Researcher: The target is CheC, a chemotaxis protein from Acidovorax, possibly just one domain of it. Its sequence is: MTAKLDAEQIDALSEIFNIGVGKAAAAMGRLMHDEVLLSVPHVSIFTVSEAAQQLGAAGSTMHGIRQPFRGVFNGDALLIFPGDKSLEIVRIVAGQSVPGEDLSAIEQDAMSELGNVMLSACLAALADLLGNEFELSPPRVDVGDSRTILGTRIQNHLVVFLHIRFELLSSQIEGFVVFVLNTTSLVALRAAVDRLLGRPVPAD
The starting binder, a nanobody numbered sequentially along its chain, is: QVQLVESGGGLVRTGGSLRLSCAASGSTFSGSFTKWYRQAPGLQREWIATILSRGGTLYASSVEGRFTGSRENEETVYLYLNNLEPEDTAVYYCEVYDTNDGESYWGQGTQVTVSS

The two are predicted to dock like this:
Amino acid sequence: MTAKLDAEQIDALSEIFNIGVGKAAAAMGRLMHDEVLLSVPHVSIFTVSEAAQQLGAAGSTMHGIRQPFRGVFNGDALLIFPGDKSLEIVRIVAGQSVPGEDLSAIEQDAMSELGNVMLSACLAALADLLGNEFELSPPRVDVGDSRTILGTRIQNHLVVFLHIRFELLSSQIEGFVVFVLNTTSLVALRAAVDRLLGRPVPAD
Amino acid sequence: QVQLVESGGGLVRTGGSLRLSCAASGSTFSGSFTKWYRQAPGLQREWIATILSRGGTLYASSVEGRFTGSRENEETVYLYLNNLEPEDTAVYYCEVYDTNDGESYWGQGTQVTVSS
Repeated sequence: MTAKLDAEQIDALSEIFNIGVGKAAAAMGRLMHDEVLLSVPHVSIFTVSEAAQQLGAAGSTMHGIRQPFRGVFNGDALLIFPGDKSLEIVRIVAGQSVPGEDLSAIEQDAMSELGNVMLSACLAALADLLGNEFELSPPRVDVGDSRTILGTRIQNHLVVFLHIRFELLSSQIEGFVVFVLNTTSLVALRAAVDRLLGRPVPAD
Repeated sequence: QVQLVESGGGLVRTGGSLRLSCAASGSTFSGSFTKWYRQAPGLQREWIATILSRGGTLYASSVEGRFTGSRENEETVYLYLNNLEPEDTAVYYCEVYDTNDGESYWGQGTQVTVSS
């Protein structure tokens, strides 16, 4: 059992997550020439199966752009879109797509680049707030239902699950920005959040 | 601050070729979604190509098969214009999103004129 987050730590984490996703939303709005609205952020400790239930109906196909990160704490950042909107997204950010039902390799590369732009903006803002840097791995595009996107194939373990729903107003596209942290990161996450709150933290 | 400069335009006969470049300069720069547009006199600006940071390319149907984009490095992208036709006469612009400062930049444009 890893350490828990108290209410003040959850509020602080929600606030920094919201600030970071606000930067990602600004980047998306610029690239897509659209206005982005964000929901209230949610921070929970869930099994991966429980987290998947937050993202949509079972069996719905989605595209997830996953970008692992390491730094003050470690995890995966994900940008998730409905599967039937992916060609429209590519057209908006990268120009006209070629005709077809599925994303081509180049169209997947465009989605991956969108994810990198957005998730880098988010993590850069978090790095500034926390006084630390994050190292991002190359993004990957996955296709499947919410369990597939969150990687439930291995085992249901507890994770720290942060998510915000977004909406592109003109395009009428909805999606999620998601952070999934393993519970082994909780000690470092709490220390980083406590530093932001002005609480005493152990010296190393 | 980033400055974006297109070059390589000029006068060429029908069937000829040109290489355009889009070069960014500045203290730090990390470009994404480098896009090429063109605007002929009296017409709206037309998207023609996108070059991704990893080198992938997408093209408008009007130029596919004749134009080829490539990335030299993080700061420089080329657009090769082959088998040019008079209808390709336009000012060509590039636009890039700089992930380092979160801004989009445009060049001033380079003129391409295709004579019969």
Where does it sit?

Modeller: On a mostly helical surface. The target offers nonpolar Ala27, Leu31, Val93, Ala94, Ile106, Leu114 and Val117, charged Arg30, Asp109 and Glu113, and a loop starting at Gly95. The structures and every effect on binding are computational predictions, not measurements.

Researcher: Take S32R/T57Y/L58F. The binder's Ser32 rests against the target's Glu113, while Leu58 contacts the target's Ile106 and Thr57 grazes it. Does this variant weaken binding?

Modeller: Yes, it is predicted to, and no reliable pose emerges. Three larger side chains may crowd the interface, but none can be singled out.

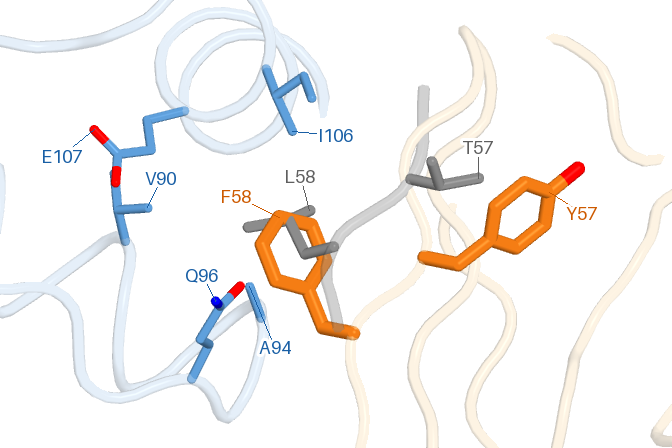
Binder mutations L58F and T57Y near the target's Ala94 and Ile106, with old side chains gray, new ones orange and target residues blue. In every panel, a dashed line is a polar contact in that particular model; only those that persist from model to model count as bonds in the text.

Researcher: In S32A/S53F/E103K, Ser32 lies against the target's Glu113, Ser53 hydrogen-bonds to it through backbone and side chain, and Glu103 brushes the target's Arg30. Which way does affinity shift?

Modeller: Downward, by prediction, with the pose uncertain. A ring at 53 may be too bulky, or lysine may repel Arg30.

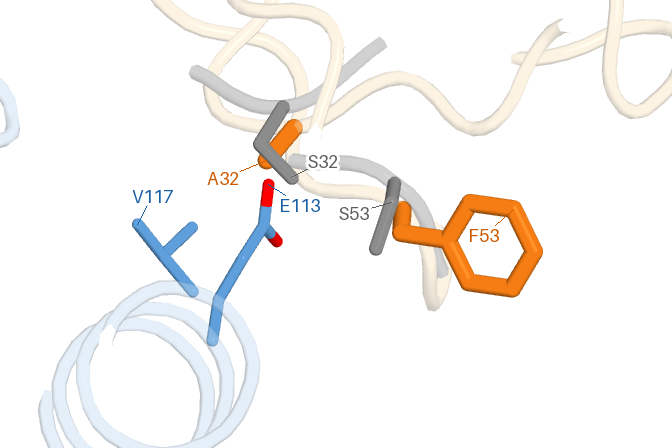
S32A and S53F beside the target's Glu113 and Val117.

Researcher: Tell me what S32A alone does to affinity, given that serine's contact with Glu113.

Modeller: It raises predicted affinity, and this variant becomes the parent, the design that further mutations build on. Alanine keeps the same contact, so the contacts don't explain the gain. The previous setback presumably involved the other mutations.

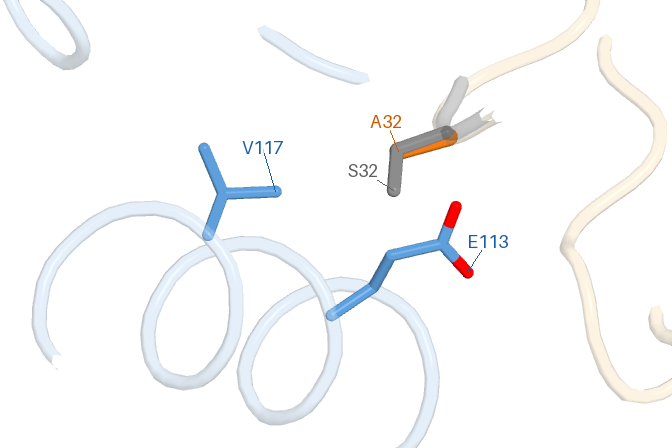
S32A beside the target's Glu113 and Val117.

Researcher: The binder's Tyr97, in CDR3, lies on the target's Arg30, Leu31 and Val117. What is the expected effect of Y97F?

Modeller: Essentially none, so the parent stays. Phenylalanine keeps Leu31 and Val117 and trades Arg30 for Ala27. A few contacts appear elsewhere, including a hydrogen bond from the binder's Arg54 to the target's Ser112. The tyrosine hydroxyl seems dispensable on this largely nonpolar patch.

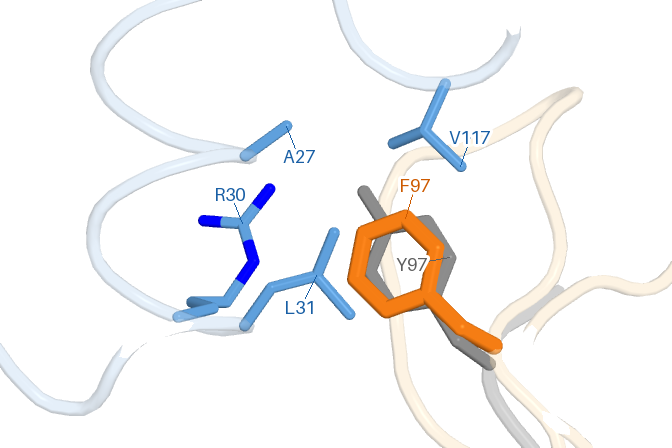
Y97F among the target's Ala27, Arg30, Leu31 and Val117.

Researcher: The parent's Leu58 contacts the target's Ala94 and Ile106. Does L58V weaken or strengthen the association?

Modeller: It weakens it sharply in the prediction, leaving no dependable pose. Valine is also hydrophobic, but shorter and branched nearer the backbone, so leucine's reach and shape probably matter.

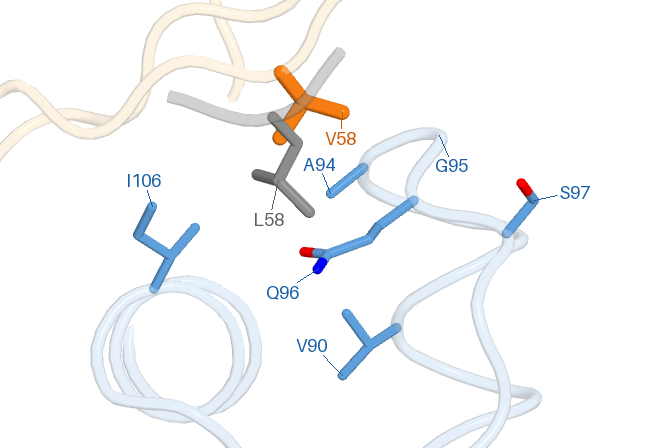
L58V near the target's Ala94, Gln96 and Ile106.

Researcher: Consider T57I/Y97F/T99S. Thr57 grazes the target's Ile106, Tyr97 covers its Arg30, Leu31 and Val117, and Thr99 grazes Val117. Is this better, worse or the same as the parent?

Modeller: Better for predicted binding, and it is the new parent. Phe97 again meets Ala27, Leu31 and Val117, while Ile57 and Ser99 remain marginal contacts. Y97F alone was neutral, so the gain probably needs at least one of the others, though the contacts don't show why.

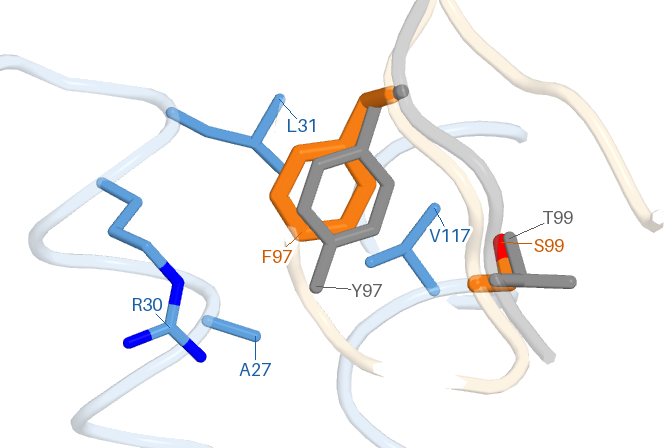
Y97F and T99S near the target's Ala27, Arg30, Leu31 and Val117.

Researcher: Arg54, in CDR2, only skims the target's Asp109, Ser112 and Glu113. Does R54I weaken binding?

Modeller: No, it is predicted to strengthen it, and is carried forward. Ile54 settles against Asp109. Arginine might seem the natural partner for these acids, but it forms no salt bridge in the parent. A compact side chain that packs may be worth more than a flexible charge nearby.

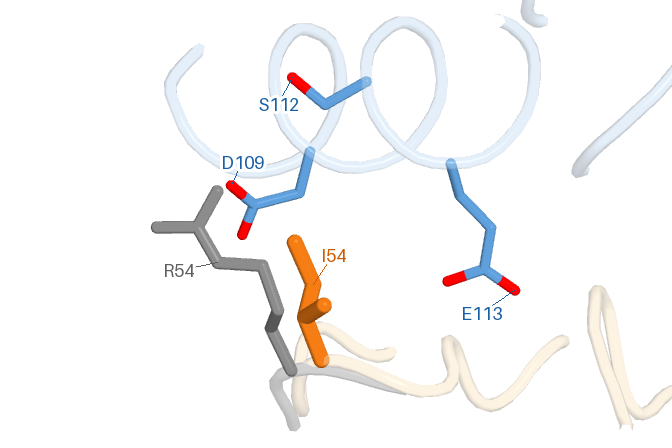
R54I beside the target's Asp109, Ser112 and Glu113.

Researcher: The binder's Leu52 sits against the target's Asp109, Ala110 and Glu113. Predict the direction in which L52F shifts affinity.

Modeller: Downward; affinity likely drops. The ring adds the target's Ala94 and Ile106, and the binder's Trp47 and Leu58 gain loop contacts, but its Phe33 loses Ala110. The extra bulk may disturb a neighbour's fit, so a larger footprint need not help.

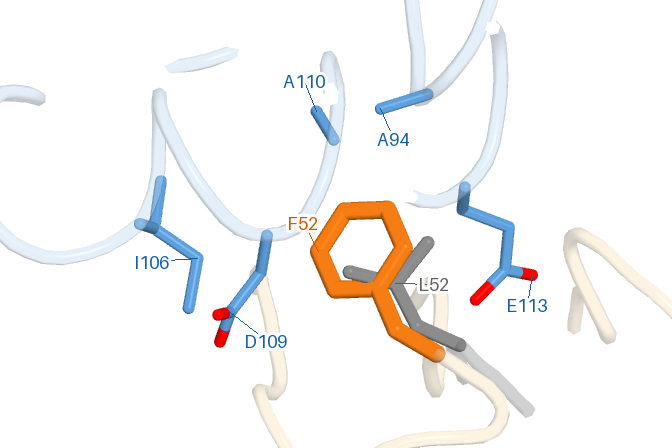
L52F among the target's Ala94, Ile106, Asp109, Ala110 and Glu113.

Researcher: Now F33L/T50R/L58I. Phe33 contacts the target's Leu31, Val93, Ala94, Ala110, Glu113 and Leu114, and its backbone hydrogen-bonds to Glu113. Thr50 touches Ala94 and hydrogen-bonds to its backbone, and Leu58 meets Ile106. What happens to affinity?

Modeller: Predicted affinity falls steeply, and the binder has no convincing placement. Shrinking the central ring, putting a long charged side chain against Ala94 or reshaping position 58 could each be responsible.

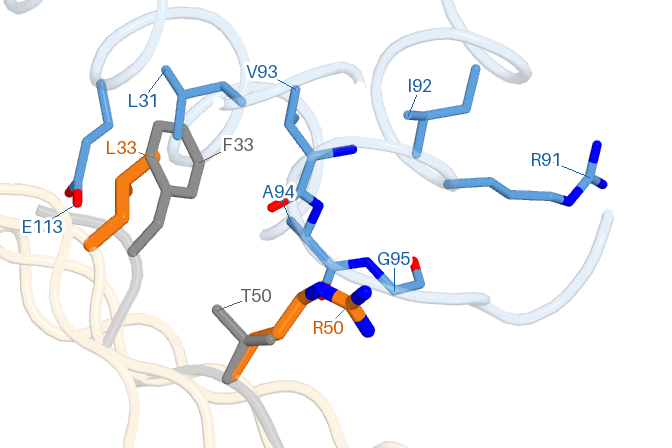
F33L and T50R near the target's Leu31, Val93, Ala94 and Glu113, with the variant laid onto the parent's pose.

Researcher: The binder's Phe97 lies across the target's Ala27, Arg30, Leu31 and Val117. Briefly, what is the expected effect of F97S?

Modeller: It is expected to diminish binding. Serine makes no stable contact, and the binder adopts a different pose. Since tyrosine and phenylalanine both serve here, a large ring on this patch probably helps hold the orientation.

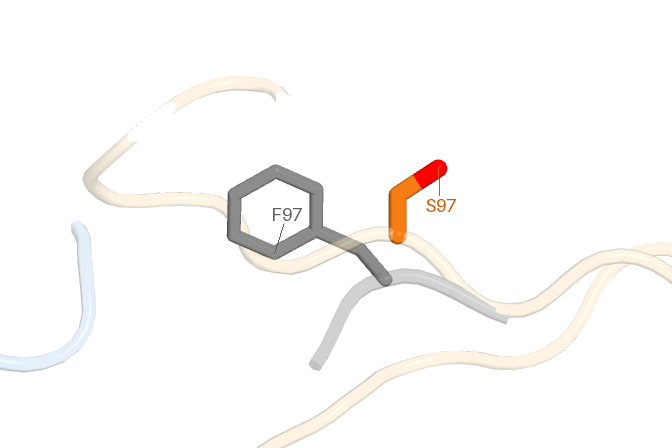
F97S with the old binder laid onto the new pose, and no target residue near enough to draw.

Researcher: The binder's Gly56 scarcely reaches the target's Asp109. Does G56S weaken or strengthen the association?

Modeller: It strengthens it in the prediction, giving a new parent. Ser56 packs against Asp109 and hydrogen-bonds to it, and Leu58 picks up the target's Ser97. A small hydroxyl suits a carboxylate, plausibly adding a bond without crowding.

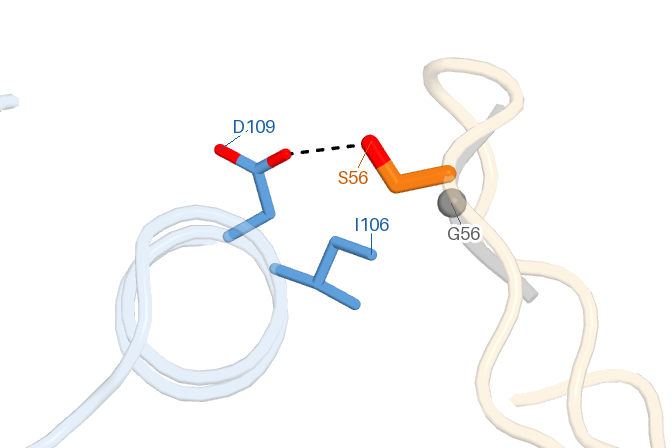
G56S beside the target's Ile106 and Asp109.

Researcher: In this parent, Leu52 still contacts the target's Asp109, Ala110 and Glu113. Is L52F better, worse or the same here?

Modeller: Worse, as modelled. The ring reaches Ala94 and Ile106 but leaves Asp109. The binder's Lys35 and Trp47 gain interactions with Ala94, while Phe33 loses both Ala94 and Ala110. Again, phenylalanine at 52 seems to compete with Phe33 for space.

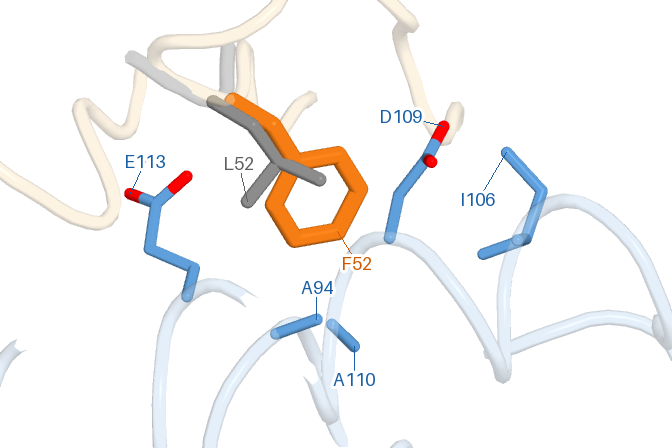
L52F near the target's Ala94, Ile106, Asp109, Ala110 and Glu113.

Researcher: Take L52F/S53T/G102Y. Leu52 has those same contacts, Ser53 makes its hydrogen bonds to the target's Glu113, and the backbone of Gly102 bonds to the target's Arg30. Does this weaken binding?

Modeller: Yes, the prediction says so. Thr53 keeps the bonds and adds packing on Glu113, and Tyr102 reaches Ala27 and Ala121 without the Arg30 bond. Phe52 repeats its rearrangement, with Phe33 losing Ala94 and Ala110. L52F is the likeliest cause, since it hurts alone.

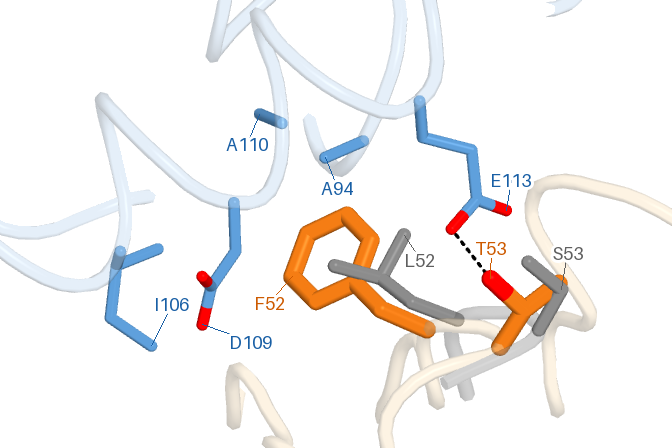
L52F and S53T near the target's Ala94, Ile106, Ala110 and Glu113.

Researcher: In F33Y/S53Y/S56W, Phe33 fills the nonpolar patch around the target's Leu31, Val93 and Leu114, Ser53 bonds to Glu113, and Ser56 bonds to Asp109. Which way does affinity move?

Modeller: Far downward, by prediction, with no trustworthy pose. A hydroxyl may be unwelcome in that patch, and large rings may not fit where the serines sit. These effects can't be separated.

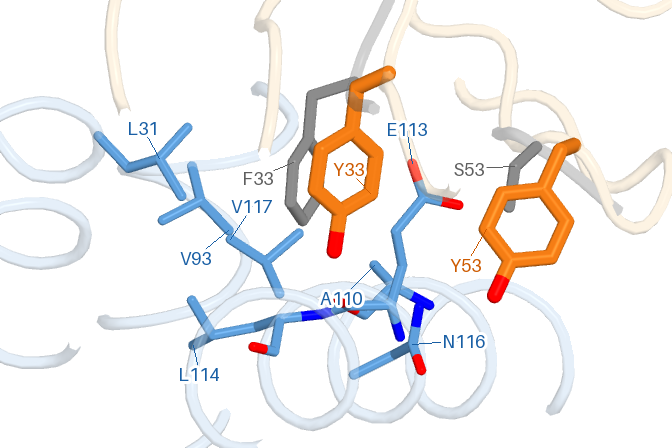
F33Y and S53Y near the target's Leu31, Val93, Glu113 and Leu114, with the variant laid onto the parent's pose.

Researcher: Gly102 contributes a backbone hydrogen bond to the target's Arg30. Tell me what G102Y alone does to affinity.

Modeller: It leaves predicted affinity about unchanged, so the parent stays. Tyr102 keeps that bond and lies against the target's Ala27 and Ala121. There is apparently room for a ring, but the added contact brings no clear benefit.

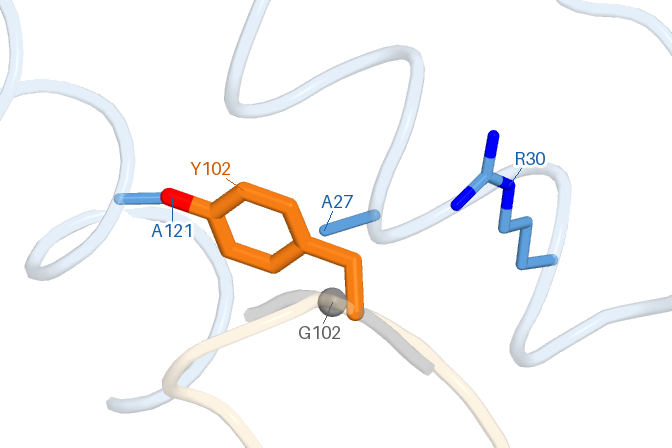
G102Y beside the target's Ala27, Arg30 and Ala121.

Researcher: The binder's Ser99 makes only glancing contact with the target's Val117. What is the expected effect of S99D?

Modeller: Binding is expected to diminish. Aspartate grazes Asn116 and Val117 without finding a bonding partner. An uncompensated charge beside a hydrophobic residue, on an already acidic helix, is a plausible cost.

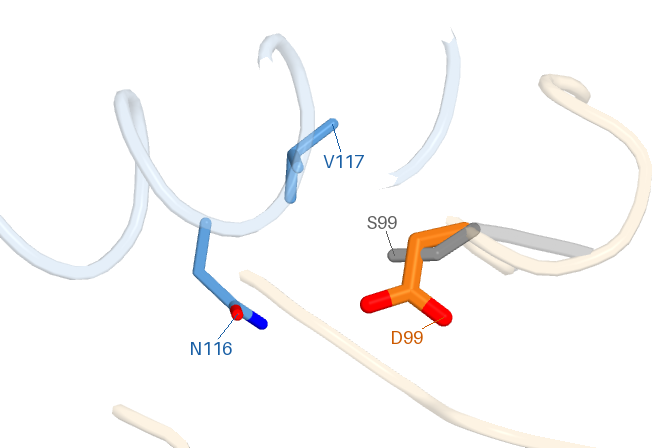
S99D beside the target's Asn116 and Val117.

Researcher: Consider G31P/S53I/G102Y. The binder's Gly31 has no lasting target contact, Ser53 bonds to the target's Glu113 through backbone and side chain, and Gly102 bonds to Arg30. Does this weaken or strengthen the association?

Modeller: It is predicted to strengthen it, and becomes the parent. Ile53 keeps the backbone bond and swaps the side-chain bond for packing on Glu113. Tyr102 meets Ala27 and Ala121 and keeps the Arg30 bond. Pro31 stays off the target but might stiffen CDR1. G102Y alone was neutral, which points to the other two or to the combination.

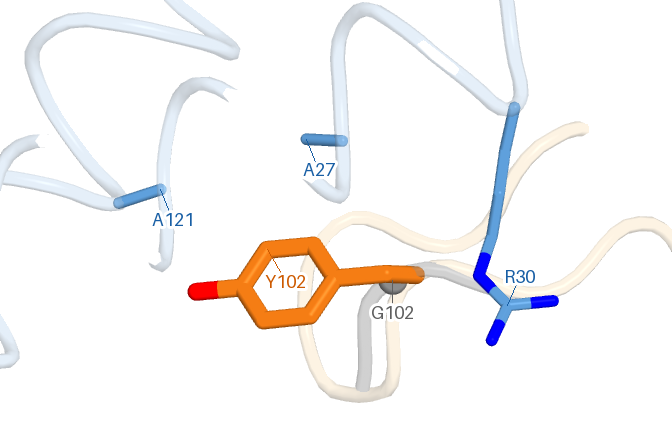
G102Y near the target's Ala27, Arg30 and Ala121.

Researcher: In L52D/I54L/F97M, Leu52 contacts the target's Asp109, Ala110 and Glu113, Ile54 contacts Asp109, and Phe97 covers Ala27, Leu31 and Val117. Is this better, worse or the same as the parent?

Modeller: Much worse for predicted binding, with no reliable pose. Aspartate between two target acids invites repulsion, and methionine gives up the ring at 97, but no mutation is isolated.

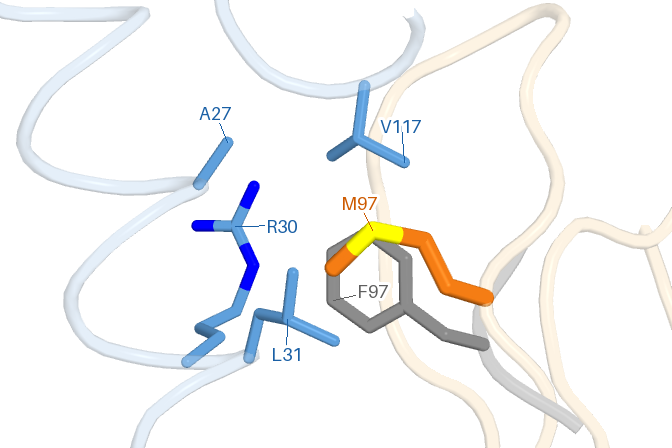
F97M among the target's Ala27, Arg30, Leu31 and Val117.

Researcher: Which design is best overall?

Modeller: The one carrying G31P/S32A/S53I/R54I/G56S/T57I/Y97F/T99S/G102Y. It has a confidently modelled interface and far better predicted binding than the start. Its sequence is: QVQLVESGGGLVRTGGSLRLSCAASGSTFSPAFTKWYRQAPGLQREWIATILIIGSILYASSVEGRFTGSRENEETVYLYLNNLEPEDTAVYYCEVFDSNDYESYWGQGTQVTVSS

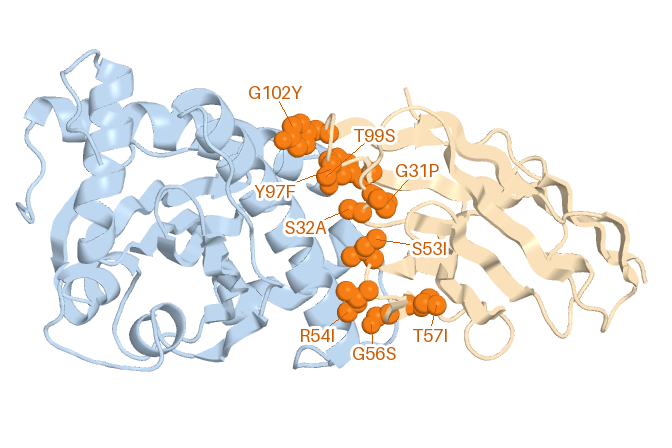
The final complex, with the target pale blue, the binder pale orange and side chains that differ from the start as orange spheres.

Researcher: What does this target want from a binder?

Modeller: The predictions favor a closely fitted hydrophobic core. Binder Phe33 covers the target's Leu31, Val93 and Leu114, and an aromatic ring at 97 covers Ala27, Leu31 and Val117. Leucine is preferred at 52, against Ala110, and at 58, against Ala94 and Ile106. Binder Lys35 and Thr50 hydrogen-bond to the backbones of Val93 and Ala94, with Trp47 against the adjoining loop, though none of these three is varied alone.

Along the target's Asp109 and Glu113, they favor compact, uncharged side chains: alanine at 32, isoleucine at 54 and a hydrogen-bonding serine at 56, with isoleucine accepted at 53. The backbones of binder residues 33 and 53 bond to Glu113, while the target's Arg30 is met by the backbone of 102 and a salt bridge from Glu103.

They argue against phenylalanine at 52, valine at 58, serine at binder position 97 and aspartate at 99. From combined mutations only, they also caution against large rings at 53 or 56, an acid at 52, and replacing Phe33 or Thr50.